# Nanobody design review: a Streptococcus parauberis DUF4298 protein

The target was the DUF4298 domain-containing protein from Streptococcus parauberis.

Target sequence: MIYKKNINIVKKIEKLMKSIEGLQAVYEDYRELRTFYDSVEWQSLYKETTENNRLDVLDENQLFDLIGQHNDCLGDLLELSATMYKEI

Starting nanobody, with each chain numbered sequentially as shown: EVQLVESGGGLVQPGGSLTLSCAASGFTIRLYITAWYRQAPGKKRELVAGITSSGSLKYMDSVKGRFTISRDNAKNSVYLQMNSLRAEDTAVYYCATLIRYRSGGESRRKVLWGQGTLVTVSS

Here is the predicted structure of the unmutated complex.
Amino acid sequence: MIYKKNINIVKKIEKLMKSIEGLQAVYEDYRELRTFYDSVEWQSLYKETTENNRLDVLDENQLFDLIGQHNDCLGDLLELSATMYKEI
Amino acid sequence: EVQLVESGGGLVQPGGSLTLSCAASGFTIRLYITAWYRQAPGKKRELVAGITSSGSLKYMDSVKGRFTISRDNAKNSVYLQMNSLRAEDTAVYYCATLIRYRSGGESRRKVLWGQGTLVTVSS
């Protein structure tokens, strides 16, 4: 019973560590994409704060979706990390 | 419910300093672009300073070297440190955050505004 729980927990931790390594390997490329996204954020803020409905902002849907996915992932990781830290 | 609340405004002499705070609730402010705007009586609202989700900064020319925008992720807040204040800095200061979310498979945007905080620079 407890021995099977130990094996399952080890497998989950190993999978998480492998996924972290994968993200670390590409993180510099991701940072470059985030830096390009700065221009989208500025243009979008300008459009929305001046109510300029005629201003077309370049729509980088794939990049926005990727950044949104990373933001969601970061939120989940921060919540999990805080939970685990408070309990150890 | 998502909200921004500014604080830190007040009356200050020329050459003085103030720190404005923009506290976010209901969302994580570091994930979005946030900027300070100001509006003086009879004038249009103007961008003062901004910080992107990546941490890139922008300042209007007249405040460069005097104002510093920053973000404290632990306090879920954005700040505007204003030094060497001048009479022309007198305005209501607003923070604005452009949040993004998905609805119906589409990426959507909304600007959240705070209520504003008055800064008066006067002898």

Every structure and every effect on binding described here was computed, not measured.

## Variant 1: A35->G and S53->L

In the starting binder, A35 in CDR1 grazed target L45, and S53 in CDR2 hydrogen-bonded to target R34 and E41. With A35->G and S53->L, the binder ranked below the parent sequence in predicted binding, and neither edit was kept. No reliable pose emerged. Leucine lacks serine's hydroxyl and glycine may have loosened the fold, so either could have contributed.

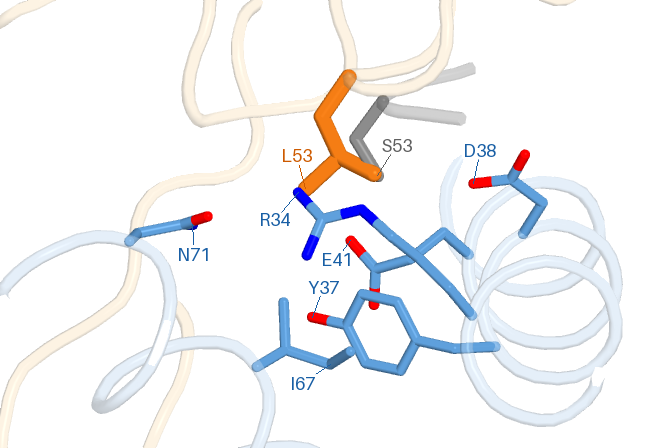
S53->L near target R34, D38 and E41, with the old side chain gray, the new one orange and target residues blue. Throughout, dashed lines are the polar contacts of just the one model drawn; the text goes by what most predictions agree on, which may be fewer bonds.

## Variant 2: A35->F, S53->Y and R109->Y

Aromatic residues replaced A35, S53 and the CDR3 residue R109, which had bonded to target S44 and E48 while lying near the like-charged K47. This variant was predicted to bind far worse and was dropped. It could not be placed confidently, though added bulk and the loss of the salt bridge to target E48 were plausible causes.

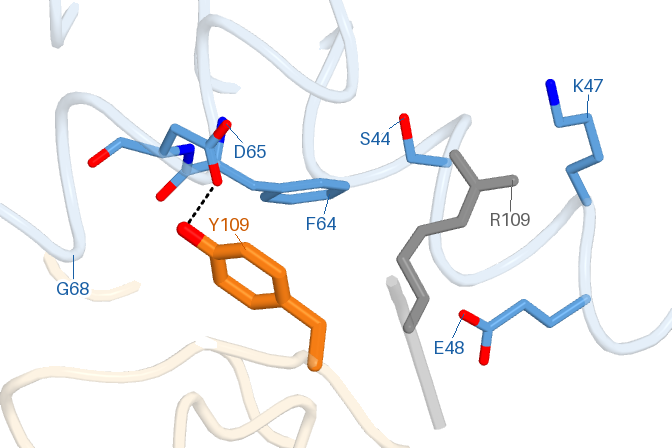
R109->Y with target S44, K47 and E48.

## Variant 3: Y32->K, I33->V and K58->R

In CDR1, Y32 had brushed target E41, while I33 lay against target E41, W42 and L45. K58 in CDR2 rested on the same tryptophan. Together, the edits were predicted to destabilize the complex, so the starting sequence remained the parent. Without a dependable structure, the contacts offered no explanation.

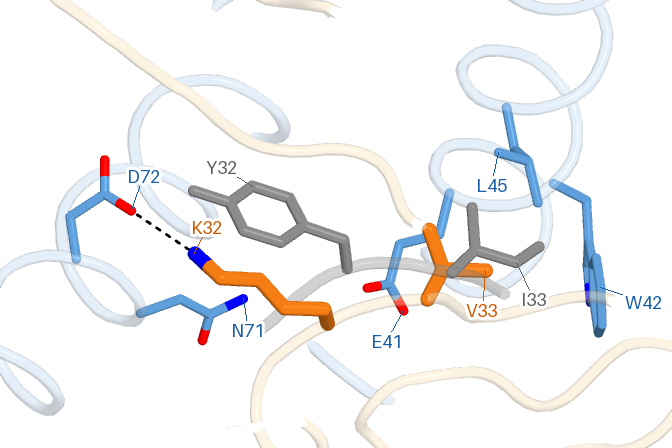
I33->V and Y32->K with target E41, W42 and L45.

## Variant 4: I33->V and R102->K

Besides its packing, binder I33 had made a backbone hydrogen bond to target E41, and R102 in CDR3 had formed a salt bridge with target D65. With I33->V and R102->K, the binder ranked above the parent sequence in predicted binding, and both edits were carried forward.

V33 and K102 kept their predecessors' contacts, which left the gain unexplained at either site. Elsewhere in this model, CDR3 lay along target residues D56 to D59, so the smaller side chains may have let the loops settle differently.

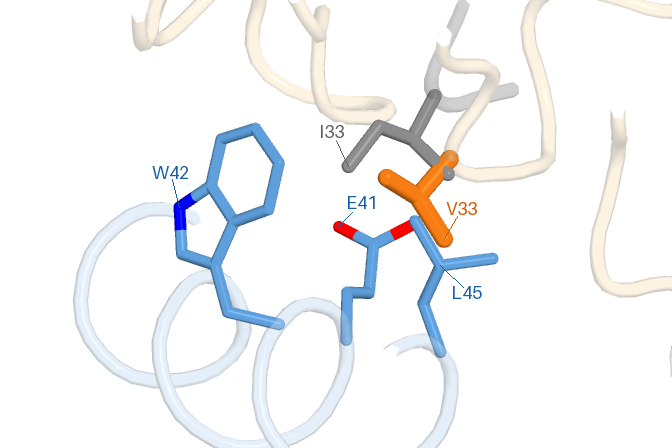
I33->V with target E41, W42 and L45.

## Variant 5: S53->K and S107->L

In the new parent sequence, S53 hydrogen-bonded to target E41 through both side chain and backbone, and S107 in CDR3 paired backbone to backbone with target D59. The edited interface was predicted to bind far worse, and the variant was discarded. Its pose was uncertain. Lysine might seem a good partner for a glutamate, but it may have been too long for a site that serine already reached.

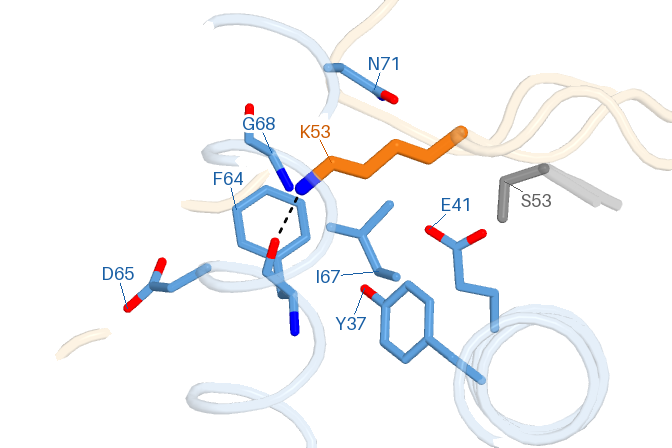
S53->K with target Y37, E41 and I67.

## Variant 6: R30->Y, K58->R and S107->T

R30 in CDR1 had hydrogen-bonded to target N71, while binder K58 and S107 touched target W42 and D59, respectively. The computed outcome was a less stable complex, and the parent sequence stood.

R58 stayed on target W42, but Y30 only skimmed target N71, and T107 bonded to target N61 instead. Binder R100 and Y101 also lost bonds to target D59 and D56, suggesting that CDR3 had loosened without enough compensation.

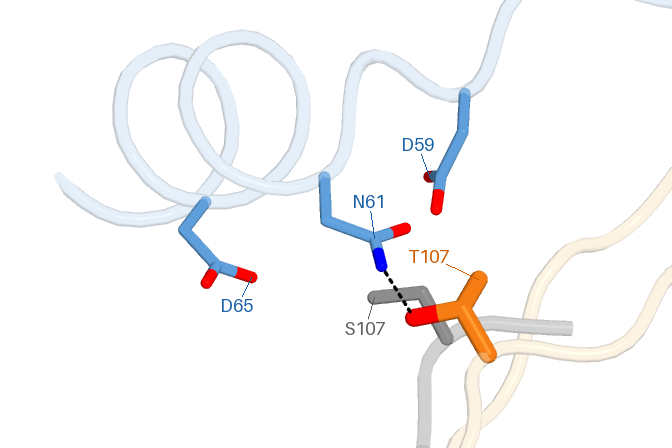
S107->T with target D59, N61 and D65.

## Variant 7: G50->S, L98->F and R100->Y

G50 in CDR2 had lain at the edge of target W42. In CDR3, L98 sat against target S44, L45 and E48, while R100 hydrogen-bonded to target Y37 and S44, paired with D59 and touched F64. With these edits, predicted binding ranked far below that of the parent sequence, and none was kept. No convincing pose was found; larger side chains at positions 50 and 98 may have crowded the target helix.

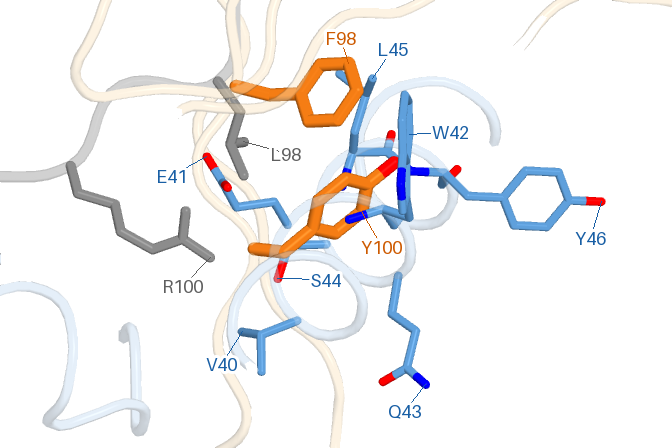
R100->Y and L98->F, overlaid on the parent's pose, with target E41, S44 and L45.

## Variant 8: Y32->H, K102->R and R109->S

Binder Y32 had rested on target F64, and K102 had paired with target D65. Binder R109 had salt bridges to target E48 and D59 and bonds to the target backbone at V57 and L58. This variant was expected to bind worse and was set aside.

All the new residues made only glancing contact, and binder R100 lost its hold on target Y37 and D59. Serine probably could not replace arginine's reach and charge, although its effect was not isolated.

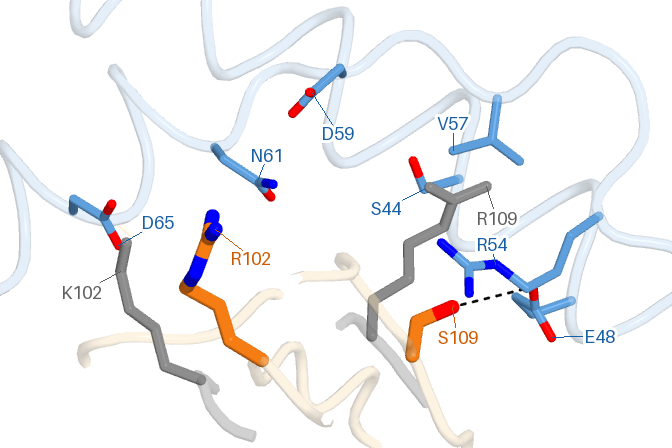
R109->S and K102->R with target E48, D59 and D65.

## Variant 9: T52->V and S53->G

In CDR2, T52 had hydrogen-bonded to target D38 and touched W42, while its neighbor S53 bonded to target E41. Removing both hydroxyls destabilized the modelled complex, and the edits were dropped.

V52 kept the packing but not the hydrogen bond. G53 made a backbone bond to target R34, while the bonds from binder positions 53 and 33 to target E41 disappeared. These acidic target residues seemed to need hydrogen-bond donors as well as a good fit.

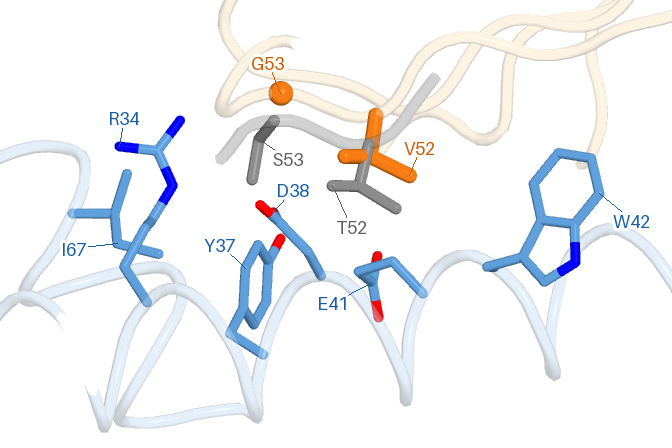
T52->V and S53->G with target R34, D38, E41 and W42.

## Variant 10: K58->R and S107->T

Binder K58 had lain on target W42, and S107 had paired with the backbone of target D59. With K58->R and S107->T, the binder ranked alongside the parent sequence in predicted binding, and the parent was retained.

Both contacts survived, as might be expected of conservative edits. Variant 6 differed only by also carrying R30->Y, which implicated that tyrosine in its decline, at least in this background.

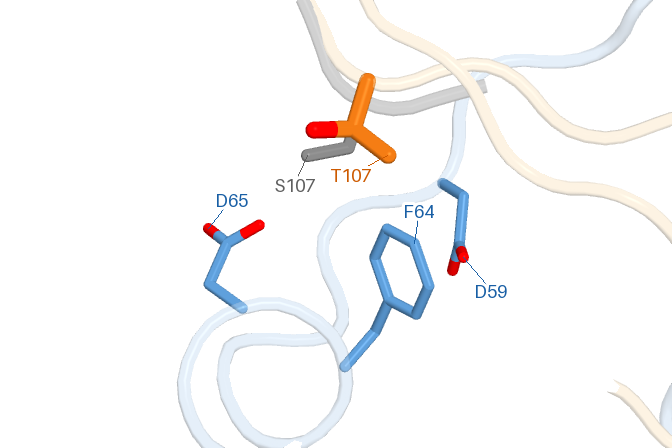
S107->T with target D59, F64 and D65.

## Variant 11: L31->M, Y32->S and R108->A

In CDR1, L31 and Y32 had contacted target N71 and F64, respectively. R108 in CDR3 had run along target D56, V57 and L58, forming a salt bridge with the aspartate. The resulting interface was predicted to bind far worse and was not carried forward.

M31 reached target F64 and G68 as well as N71, but S32 hardly met the target and A108 made no lasting contact. Shortening those side chains probably cost more than methionine added.

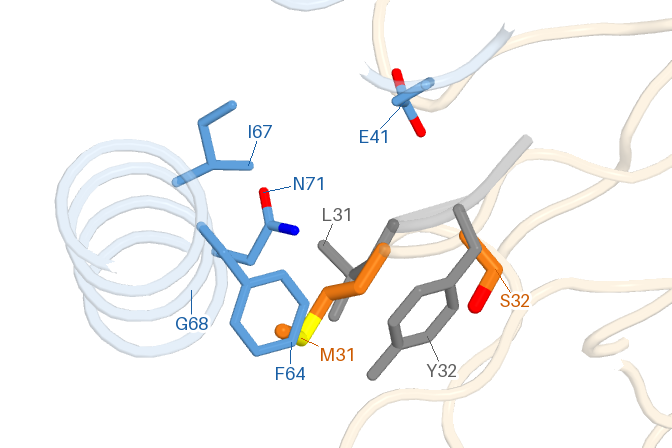
L31->M and Y32->S with target E41, F64, G68 and N71.

## Variant 12: T52->S, I99->V and K102->R

Binder T52 had engaged target D38 and W42, and K102 had paired with target D65; I99 in CDR3 had no consistent partner. These edits were computed to destabilize the complex, leaving the parent sequence in place.

S52 kept the hydrogen bond to target D38 but no longer packed against it, R102 kept the salt bridge, and V99 stayed off the interface. The loss may have reflected wider changes, as binder R30 and L31 gave up contacts with target N71.

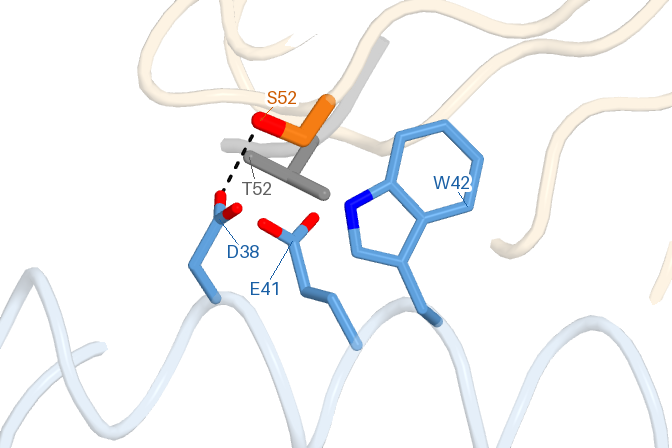
T52->S with target D38, E41 and W42.

## Variant 13: L31->I and R100->I

Binder L31 had leaned on target N71, and R100 had reached target Y37, S44, D59 and F64. With isoleucine at both positions, the binder ranked below the parent sequence in predicted binding and was dropped.

I31 added a backbone bond to target R34, and I100 found a hydrophobic patch at target F64 and I67. Binder Y32, Y101 and E106 lost contacts, but this exchange did not reveal which edit was responsible.

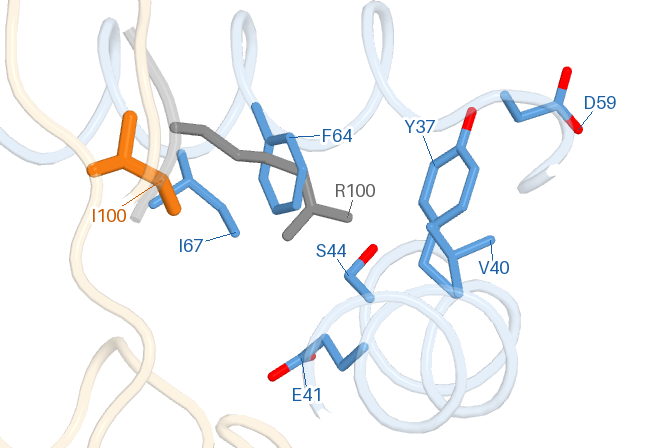
R100->I with target Y37, S44, D59, F64 and I67.

## Variant 14: I51->V, S53->R and Y101->F

In CDR2, I51 had grazed target W42 and S53 had bonded to target E41. Y101 in CDR3 had hydrogen-bonded to target D56. For this variant, modelled binding was far worse, and no edit was retained.

Neither V51 nor F101 held a steady contact. R53 lay against target I67 but close to the positively charged R34, and CDR1 lost bonds to target E41 and N71. Repulsion and missing hydrogen bonds probably both contributed.

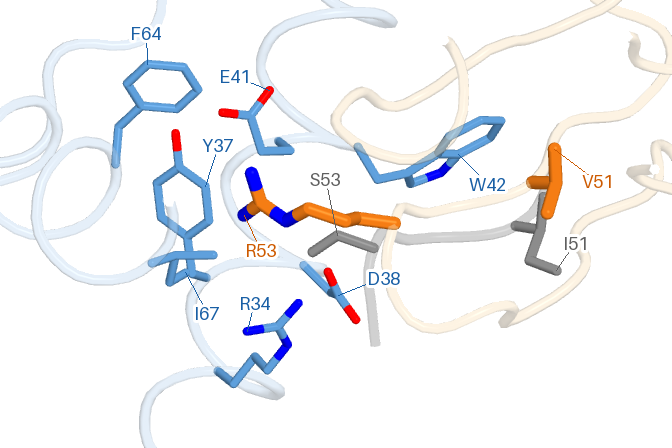
S53->R and I51->V with target R34, E41, W42 and I67.

## Variant 15: R30->Y, T52->Y and S56->W

Binder R30 and T52 had hydrogen-bonded to target N71 and D38, respectively, while S56 in CDR2 lightly touched target D38 and W42. The predicted outcome was a greatly destabilized complex, and the edits were discarded. No trustworthy pose resulted, but large rings may not have fitted where CDR2 approached the target helix.

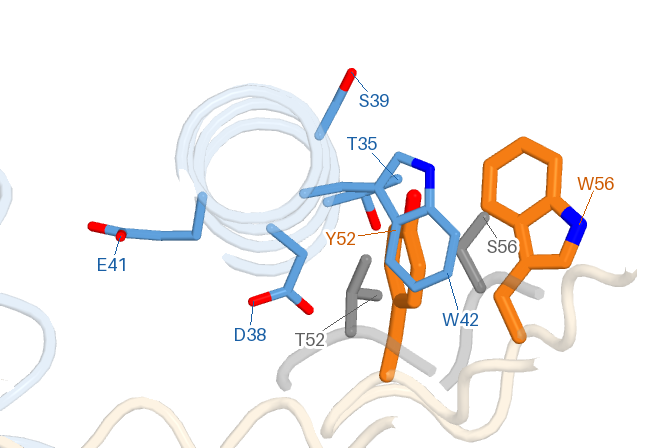
T52->Y and S56->W with target D38, E41 and W42.

## Variant 16: S53->M, K58->F and R100->N

Binder S53 had bonded to target E41, K58 had rested on target W42, and R100 had polar links to target Y37, S44 and D59. With these edits, the binder ranked far below the parent sequence in expected binding and was not kept. Its placement was unresolved. The result fitted a preference for serine at position 53, although that position was never changed alone.

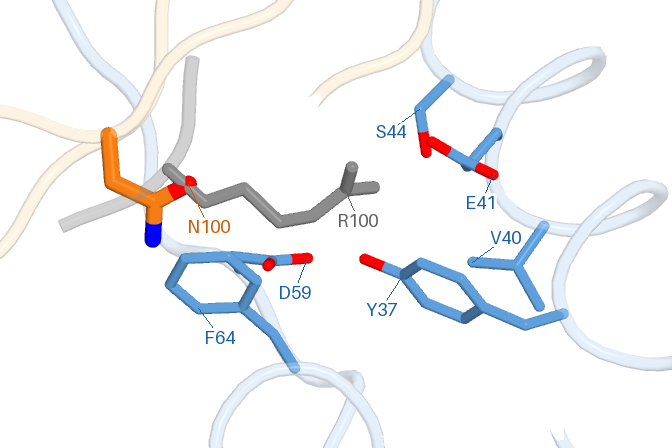
R100->N, overlaid on the parent's pose, with target Y37, S44, D59 and F64.

## Variant 17: R30->Y, K58->R and R100->V

Binder R30 had bonded to target N71 and K58 had touched target W42, while R100 combined its polar links with packing against target F64. This interface was predicted to bind far better, and the variant became the parent sequence.

The pose shifted. V100 settled against target F64 and I67, R58 stayed on target W42, and Y30 only brushed target H70 and L74. Binder T28 gained contact with target L74, and L31 with target R34 and H70, while K102 traded target D65 for D72.

Variant 6 had also carried R30->Y and K58->R, which pointed to R100->V, alone or in combination, as the likely difference. A compact hydrophobic residue may have suited the shifted pose. Yet isoleucine had reached the same patch in variant 13, so that contact alone did not explain the gain.

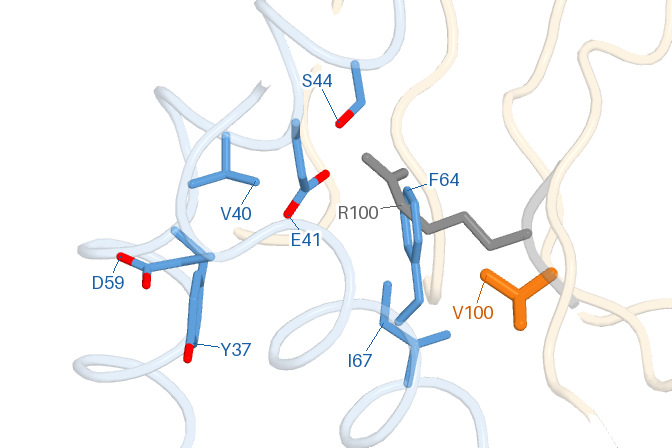
R100->V with target Y37, D59, F64 and I67.

## Variant 18: L31->F and R109->L

In the new parent sequence, L31 nestled against target H70 and N71, with a backbone bond to R34. Binder R109 formed salt bridges with target E48 and E60 and touched F64. The edits were predicted to destabilize the complex severely and were dropped. No pose could be assigned with confidence. Leucine could not pair with the glutamates, and phenylalanine may have been too bulky.

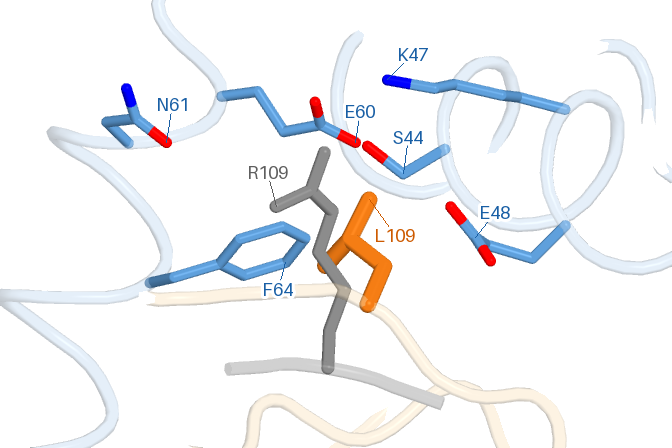
R109->L, overlaid on the parent's pose, with target K47, E48, E60 and F64.

## Variant 19: S56->K and R58->Q

Binder S56 now hydrogen-bonded to target D38, and R58 lay on target W42. With S56->K and R58->Q, the binder ranked far below the parent sequence in predicted binding, and the parent stood. There was no reliable structure to inspect. Lysine may have overshot the aspartate, and glutamine lacked the positive charge that can favor contact with a tryptophan ring.

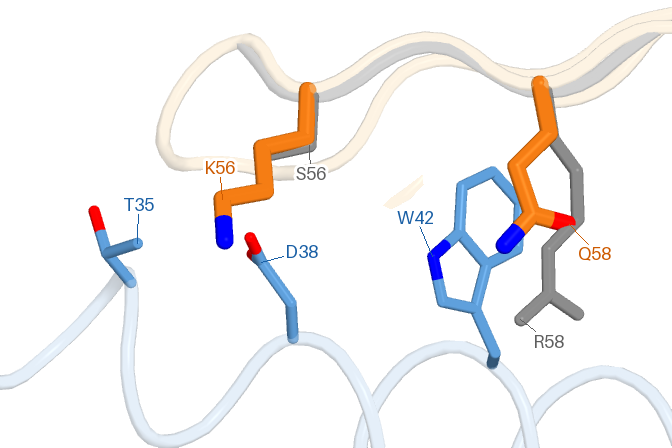
S56->K and R58->Q, overlaid on the parent's pose, with target T35, D38 and W42.

## The resulting design

Variant 17 was the best design overall, carrying R30->Y, I33->V, K58->R, R100->V and R102->K. Its predicted binding was far better than that of the starting nanobody, and its interface was modelled with moderate confidence.

Final sequence: EVQLVESGGGLVQPGGSLTLSCAASGFTIYLYVTAWYRQAPGKKRELVAGITSSGSLRYMDSVKGRFTISRDNAKNSVYLQMNSLRAEDTAVYYCATLIVYKSGGESRRKVLWGQGTLVTVSS

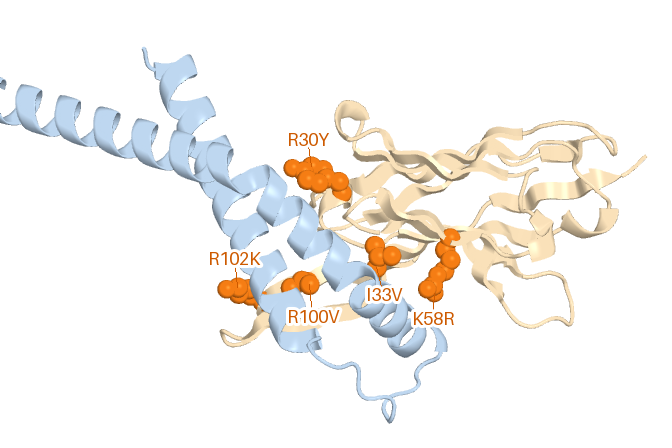
The final complex, with the target pale blue, the binder pale orange and side chains that differ from the start as orange spheres.

## What the predictions favored

The predictions favored small hydroxyl side chains in CDR2, where T52, S54 and S56 bonded to target D38, and S53 to target R34 and E41. Every variant that altered position 52, 53 or 56 fared worse, although each carried more than one edit. Against target W42, binder position 58 accepted lysine or arginine.

Aliphatic residues suited the middle of the interface: V33 against target W42 and L45, L98 against target L45 and F64, and V100 against target F64 and I67. At one edge, binder T28 and L31 covered target H70, N71 and L74; at the other, binder Y37, V111 and W113 met target T49. Long, positive side chains complemented nearby acids, with K102 reaching target D72 and R109 reaching target E48 and E60.

The predictions argued against adding bulk or removing hydroxyls in CDR2, and against losing the charge at binder positions 58 and 109. They also favored judging edits in combination, since R30->Y appeared harmful in one background yet belonged to the best design.